The target was an HPt domain-containing protein from Leucothrix, possibly a single domain of the full protein: MDDLLDTATFDGMKELLEDEFPSFLEMFFSENQDALDRIKTGLSDSNADEIRAAAHNLKSSTGYLGAMKLSELAKHMEEKAAAGDISGLDSVYTQAQTMLDTIKTQVS

The starting binder was a nanobody (VHH) of 114 residues: DVQLQESGGGLVQAGGSLRLSCAASGSIDDLFMLGWWRQAPGKEREFVARIASLGFIRLADSVKGRFTISIDSAENTLALQMNRLKPEDTAVYYCFAYKGTEYWGQGTQVTVSS

Structure prediction before any mutation:
């Protein structure tokens, strides 16, 4: 099973950011949770464009600490939503939320 | 694999200004951190400035108020604006990027005359 977080990338960012790393980590989770919340709202409202935009943000920001599996789920949601197809994305959203929660627990 | 190319170095008199640029292969917006380090003859390479994702910017104390780091997404470049230059700013300036691996440019010489 692949790790949810590339520890080499995570540790490298921690080293490079030094005393700013705790603030960076806090903002990382805040930004990613906001993106997930927007996806959830978009699913509830059947708003494919909002899902696409929020998934795009999630894809970009999750890479910064090496959350590549989560980034791939975000890419999948972005691509389907861009095609106007939100079928099955409730399940993908739930997987993404679980991954973010697990990562947060792992690094806290 | 990321390739970095610096430009904009040269000779300038004390009190003057220079703007360094660093072009990146691929999209600069995909990099996790970008920055500038410098090395004067006989000294260790030292930190100058960096900009990380989520808007985290830091400058070395010796350059705060004089140097500004920025990204130009349209030009796909990292910039270092250097104002009120001093002879002690004389060094080879290296562009730096991080995306799970460290990448370095070849360096550009900045010489500040008295």
């Amino acid at each position: 099973m692949d790790d949810l977080l590339d520890t080499a990338t995570f540790d490298g960012m921690k080293e490079l950011l030094e005393d700013e790393f705790p603030s960076f980590l806090e903002m990382f989770f805040s930004e990613n949770q906001d993106a997930l919340d927007r996806i959830k709202t978009g699913l509830s409202d059947s708003n494919a464009d909002e899902i696409r935009a929020a998934a795009h943000n999630l894809k970009s920001s999750t890479g910064y600490l090496g959350a590549m599996k989560l980034s791939e789920l975000a890419k999948h949601m972005e691509e389907k939503a861009a095609a106007g197809d939100i079928s099955g994305l409730d399940s993908v959203y739930t997987q993404a939320q679980t991954m973010l929660d697990t990562i947060k627990t792992q690094v806290s | 694999d990321v390739q970095l190319q610096e430009s904009g170095g040269g000779l300038v008199q004390a009190g003057g200004s220079l703007r360094l640029s660093c072009a990146a292969s691929g999209s600069i917006d995909d990099l996790f951190m970008l920055g500038w380090w410098r090395q004067a003859p006989g000294k260790e390479r030292e930190f100058v400035a960096r900009i990380a994702s989520l808007g985290f910017i830091r400058l070395a104390d010796s350059v705060k108020g004089r140097f500004t780091i920025s990204i130009d997404s349209a030009e796909n470049t990292l910039a270092l604006q250097m104002n009120r230059l001093k002879p002690e700013d004389t060094a080879v300036y290296y562009c730096f990027a991080y995306k799970g691996t460290e990448y370095w440019g070849q360096g550009t010489q900045v010489t500040v005359s008295s």

The site was mostly helical, with residues numbered sequentially along each chain rather than by an antibody scheme. The nanobody's CDR1 and CDR3 lay against a patch that included the target's T9, M13 and L16. CDR2 covered the target's hydrophobic F24, M27, F28 and Y64 and reached an acidic stretch, E18 to E20. All structures and binding effects described here were computed, not measured in experiments.

The first round tested L54G in CDR2, and the predicted effect was strongly negative. Leucine had rested against the target's F24, M27, F28 and Y64, whereas glycine only grazed M27. Removing the side chain probably left this hydrophobic patch uncovered, and the starting design was kept.

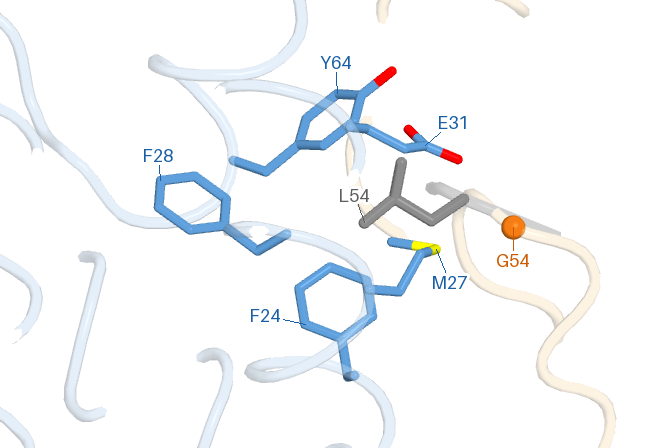
L54G is shown with the old side chain in gray, the new one in orange, and the target's F24, M27, F28, E31 and Y64 in blue. Here and below, any dashes link polar atoms that lie close in one sampled model; the description keeps to bonds found in a majority of the models.

R50I, also in CDR2, was predicted to diminish binding sharply. Arginine had lain against the target's L17, hydrogen-bonded to its backbone and formed a salt bridge with E20. Isoleucine, shorter and uncharged, made no lasting contact. The binder's L54 and R58 lost contacts too, suggesting that R50 helped position the whole loop.

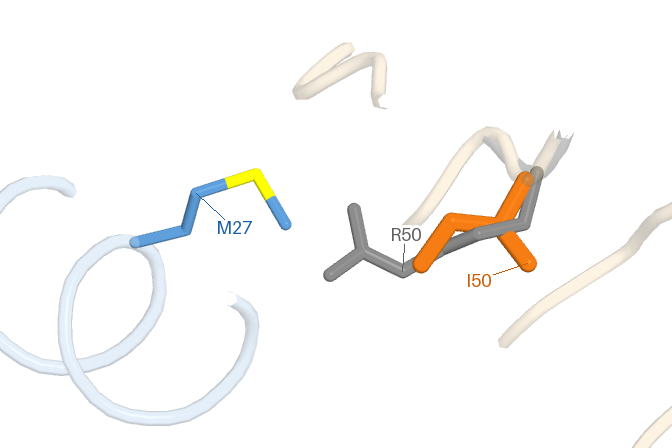
R50I is shown near the target's M27, with the old binder superimposed on the new pose.

The next round combined F32Y and M33L in CDR1, and the pair was predicted to stabilize the complex. Tyrosine kept the ring's contacts with the target's T9, M13, G63 and Y64, and its hydroxyl added a hydrogen bond to the G63 backbone. Leucine met the target's L16 and L17, as methionine had. The new bond may have helped, but neither mutation was tested alone. Both were carried forward.

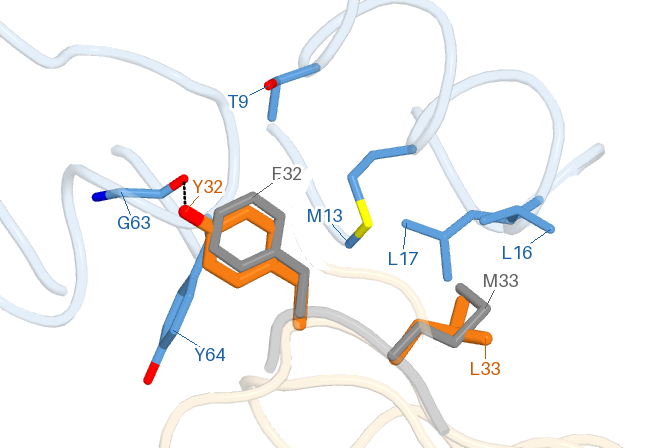
F32Y and M33L are shown with the target's T9, M13, L16, L17, G63 and Y64.

For S53V in CDR2, the predicted effect was positive. Serine had touched only the target's Y64, while valine also reached F24. A compact nonpolar side chain appeared to suit these aromatic neighbors, and V53 joined the best design so far.

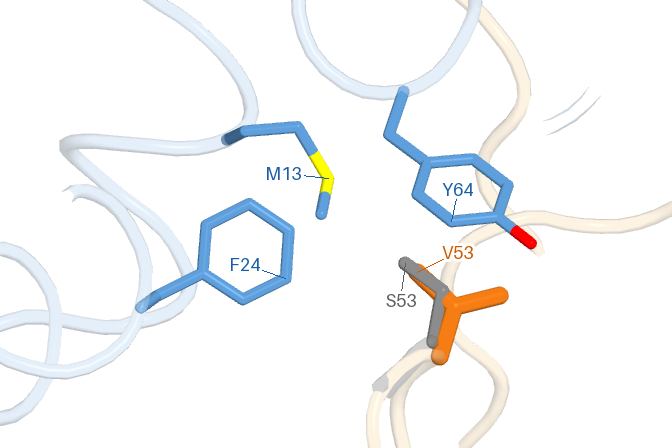
S53V is shown with the target's M13, F24 and Y64.

Y98F in CDR3 was predicted to boost binding. Tyrosine had hydrogen-bonded to the backbone of the target's A8 and T9. Phenylalanine gave up those bonds but kept the contacts with G12, M13 and L16 and settled against T9. Burying a hydroxyl costs its interactions with water, and here the bonds may not have repaid that cost. F98 was retained.

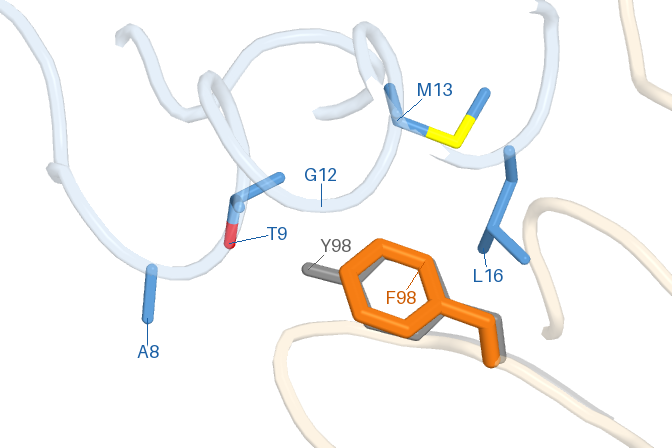
Y98F is shown with the target's A8, T9, G12, M13 and L16.

R58V in CDR2 and F98L in CDR3 came together, and their predicted effect was strongly negative. They removed an arginine that had paired with the target's D19 and E20 and a ring that had covered T9, G12, M13 and L16. No reliable binding pose emerged, so new contacts could not be described, and the loss could not be assigned to either mutation.

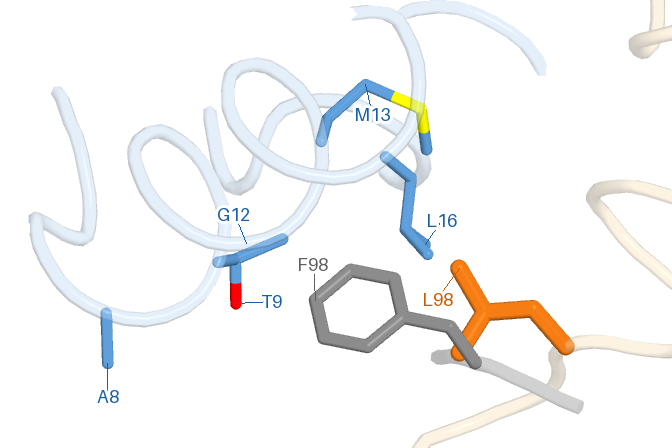
F98L is shown with the target's A8, T9, G12, M13 and L16.

V53L was predicted to destabilize the complex greatly. Leucine still touched the target's Y64 but lost F24, and the binder's neighboring L54 lost the target's F28 and E31. The larger side chain seemed to fit poorly and dislodge its neighbor.

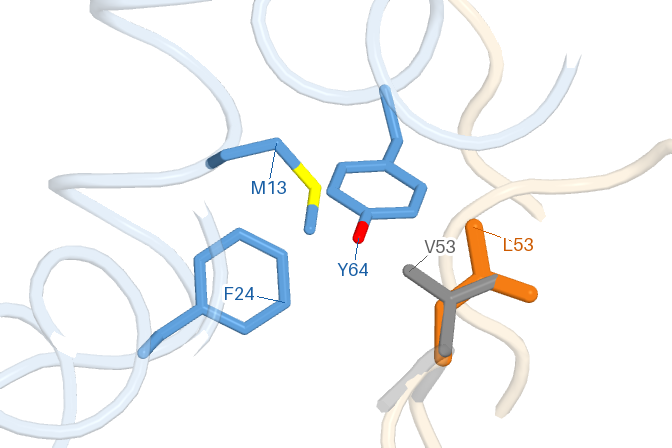
V53L is shown with the target's M13, F24 and Y64.

At the same position, V53M was predicted to diminish binding. Methionine also kept the target's Y64 and lost F24, but the binder's L54 was undisturbed. Its flexibility may have made it less disruptive than leucine. Valine stayed, apparently because shape mattered here as well as hydrophobicity.

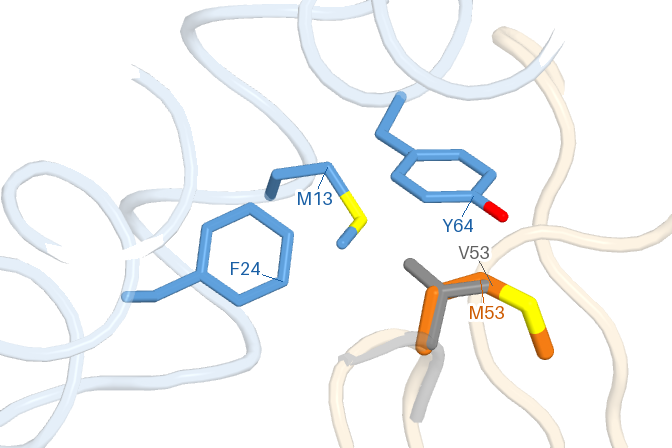
V53M is shown with the target's M13, F24 and Y64.

The following round paired Y32Q with R58N, which was predicted to diminish binding severely. Glutamine kept the target's T9 and Y64 but lost M13 and G63, including the backbone hydrogen bond. Asparagine touched the target's E20 but could not replace arginine's salt bridges, and the binder's R50 lost its own bridge to E20. Either mutation, or both, could have been responsible.

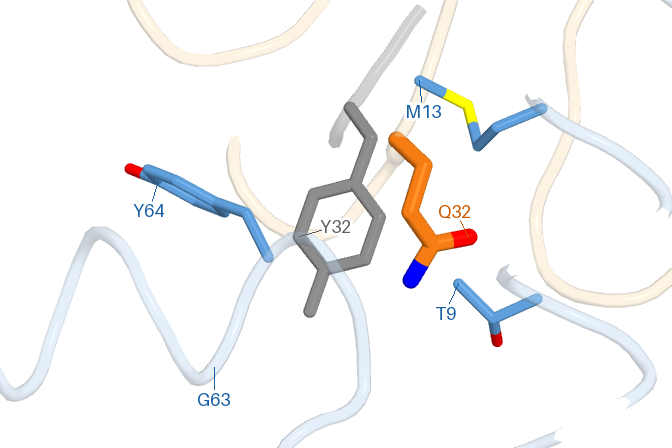
Y32Q is shown with the target's T9, M13, G63 and Y64.

With F98S, the predicted effect was negative. Phenylalanine had spanned the target's T9, G12, M13 and L16, whereas serine only brushed L16. Taken with Y98F, this suggested that nonpolar coverage was the main contribution of the position.

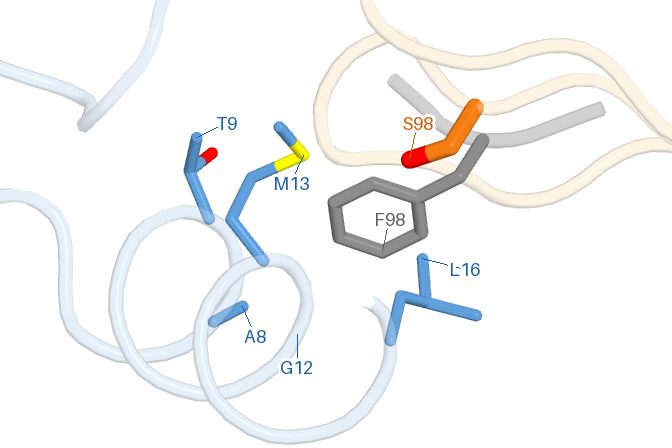
F98S is shown with the target's A8, T9, G12, M13 and L16.

V53L was then combined with G100Q in CDR3, and the pair was predicted to destabilize the complex greatly. Glycine had hardly touched the target's A8 and T9, while glutamine formed a hydrogen bond with D6. However, the binder's L53 again lost the target's F24, and L54 again lost F28 and E31. V53L alone had produced a large predicted loss, so it was the likely cause, and the effect of G100Q remained unknown.

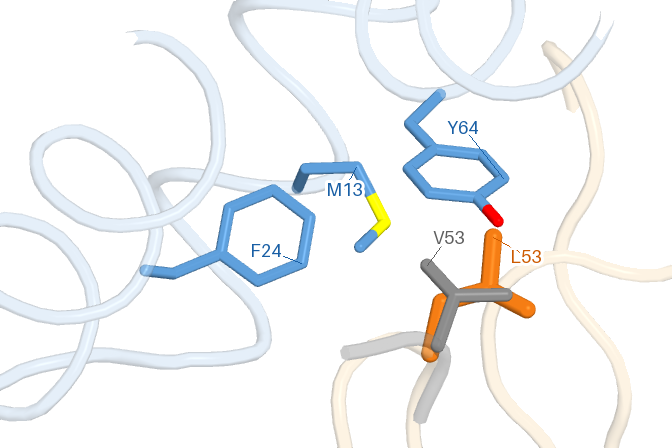
V53L, from the round with G100Q, is shown with the target's M13, F24 and Y64.

I57L in CDR2 was predicted to leave binding essentially unchanged. Both side chains only skimmed the target's E20, so exchanging these similar residues probably altered little. The binder kept I57.

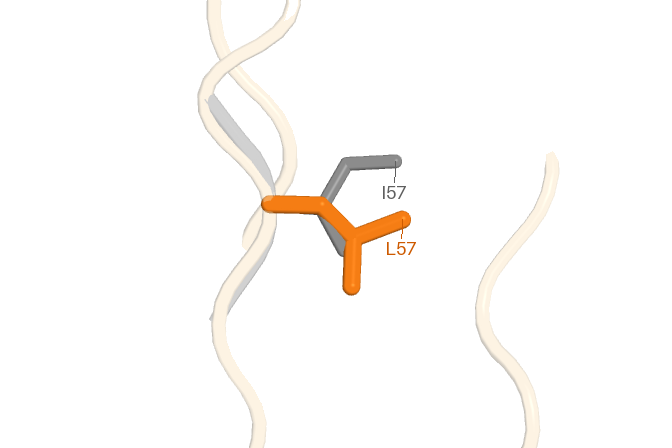
I57L is shown with no target residue close enough to be drawn.

Y32M was predicted to destabilize the complex. Methionine preserved contact with the target's T9, M13 and Y64 but neither touched G63 nor bonded to its backbone. This supported a role for tyrosine, without separating the value of its ring from that of its hydroxyl.

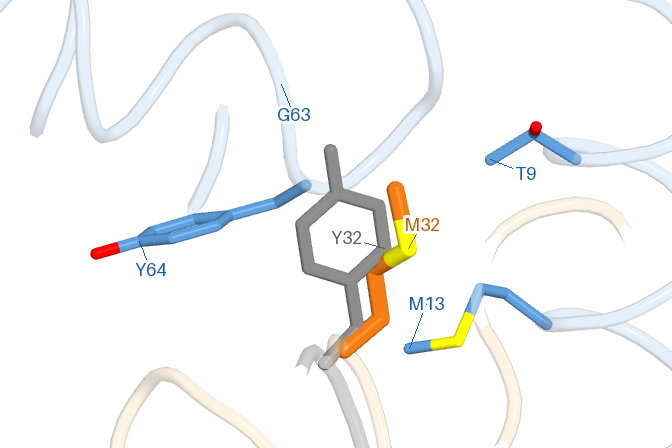
Y32M is shown with the target's T9, M13, G63 and Y64.

For L33R, the predicted effect was strongly negative. Leucine had nestled against the target's L16 and L17, and with arginine the complex could not be modelled with confidence. A long, charged side chain was presumably hard to accommodate against these nonpolar residues.

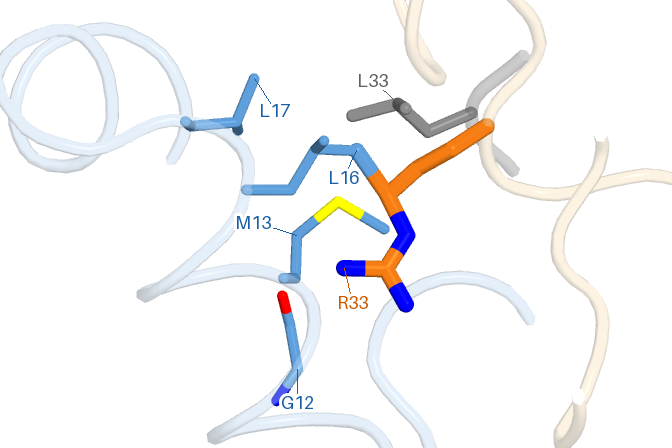
L33R is shown with the target's G12, M13, L16 and L17.

Together, F56N and R58Y in CDR2 were predicted to diminish binding greatly. Phenylalanine had lain across the target's E20, S23 and F24, but asparagine kept only F24. Tyrosine touched the target's E20 without arginine's salt bridges, and the binder's R50 also lost its bridge. Packing and charge pairing were reduced at once, so their shares could not be separated.

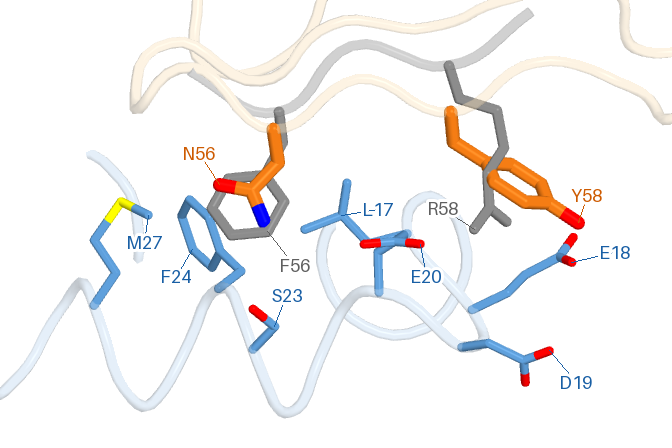
F56N and R58Y are shown with the target's L17, E18, D19, E20, S23, F24 and M27.

L54D was predicted to destabilize the complex severely. Aspartate still touched the target's F24 and M27 but lost F28 and Y64, and it placed a negative charge near the target's E31. Repulsion probably added to the loss of hydrophobic coverage already seen with glycine.

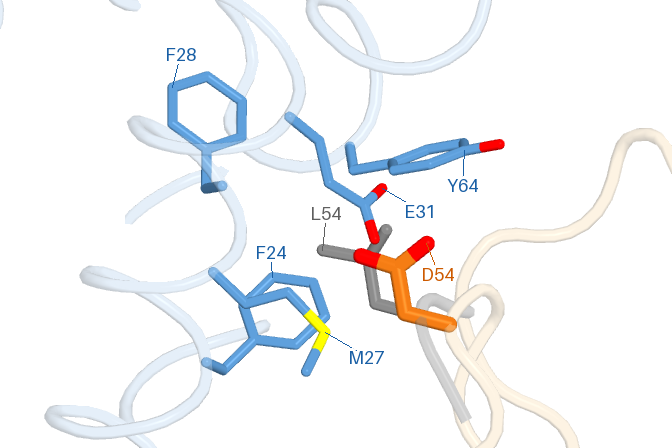
L54D is shown with the target's F24, M27, F28, E31 and Y64.

The predicted effect of F56Y was about neutral. Tyrosine kept the contacts with the target's E20, S23 and F24, and added hydrogen bonds to the S23 side chain and the backbone of S23 and F24. These may only have offset the cost of taking the hydroxyl out of water. F56 remained in the best design so far.

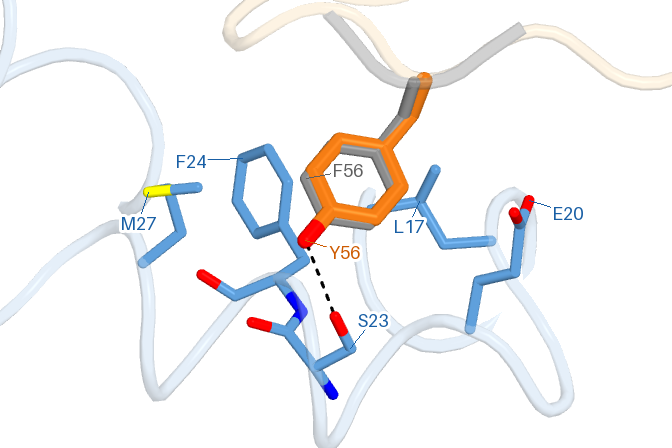
F56Y is shown with the target's L17, E20, S23, F24 and M27.

A52W in CDR2 was predicted to diminish binding sharply. Alanine had scarcely reached the target's L17, while tryptophan pressed against L17, E20 and F24. Meanwhile, the binder's L54 lost the target's F28, and F56 lost E20 and S23. The bulky ring appeared to gain its contacts by displacing its neighbors.

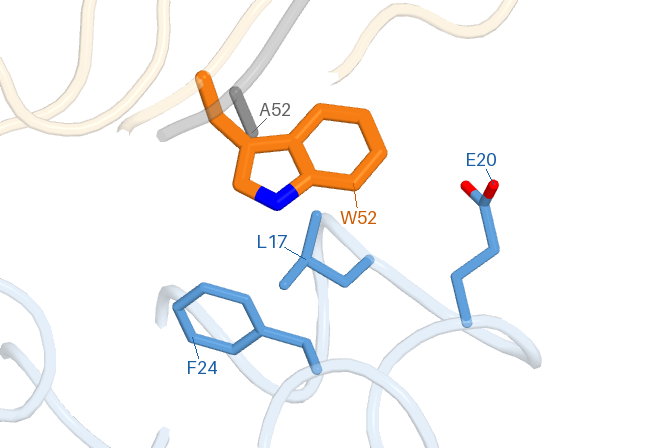
A52W is shown with the target's L17, E20 and F24.

The best design overall carried F32Y, M33L, S53V and Y98F. Its interface was modelled with confidence, and it was predicted to bind far better than the starting nanobody. Its sequence was: DVQLQESGGGLVQAGGSLRLSCAASGSIDDLYLLGWWRQAPGKEREFVARIAVLGFIRLADSVKGRFTISIDSAENTLALQMNRLKPEDTAVYYCFAFKGTEYWGQGTQVTVSS

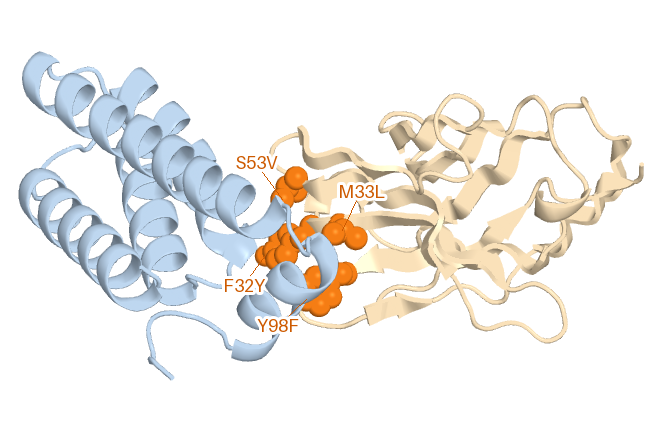
The final complex is shown with the target in pale blue, the binder in pale orange, and the side chains that differ from the start as orange spheres.

For this target, the predictions favored well-fitted hydrophobic packing beside positive charge. In CDR2, they favored leucine at 54 over the target's F24, M27, F28 and Y64, compact valine at 53, small alanine at 52, and either phenylalanine or tyrosine at 56. Arginine at 50 was favored facing the target's L17 and E20. Arginine at 58, facing D19 and E20, also seemed worth keeping, although it was only ever replaced alongside another mutation. On the neighboring patch, the preferred binder residues were tyrosine at 32, reaching the target's G63 backbone, a nonpolar residue at 33 against L16 and L17, and phenylalanine at 98 across T9 to L16.

The predictions disfavored extra bulk at binder positions 52 and 53, charge at 33, an acid at 54, and stripping the large side chains from 50, 54 or 98. Additional hydrogen bonds did not reliably improve predicted binding, and new contacts were a poor trade when neighboring residues lost theirs.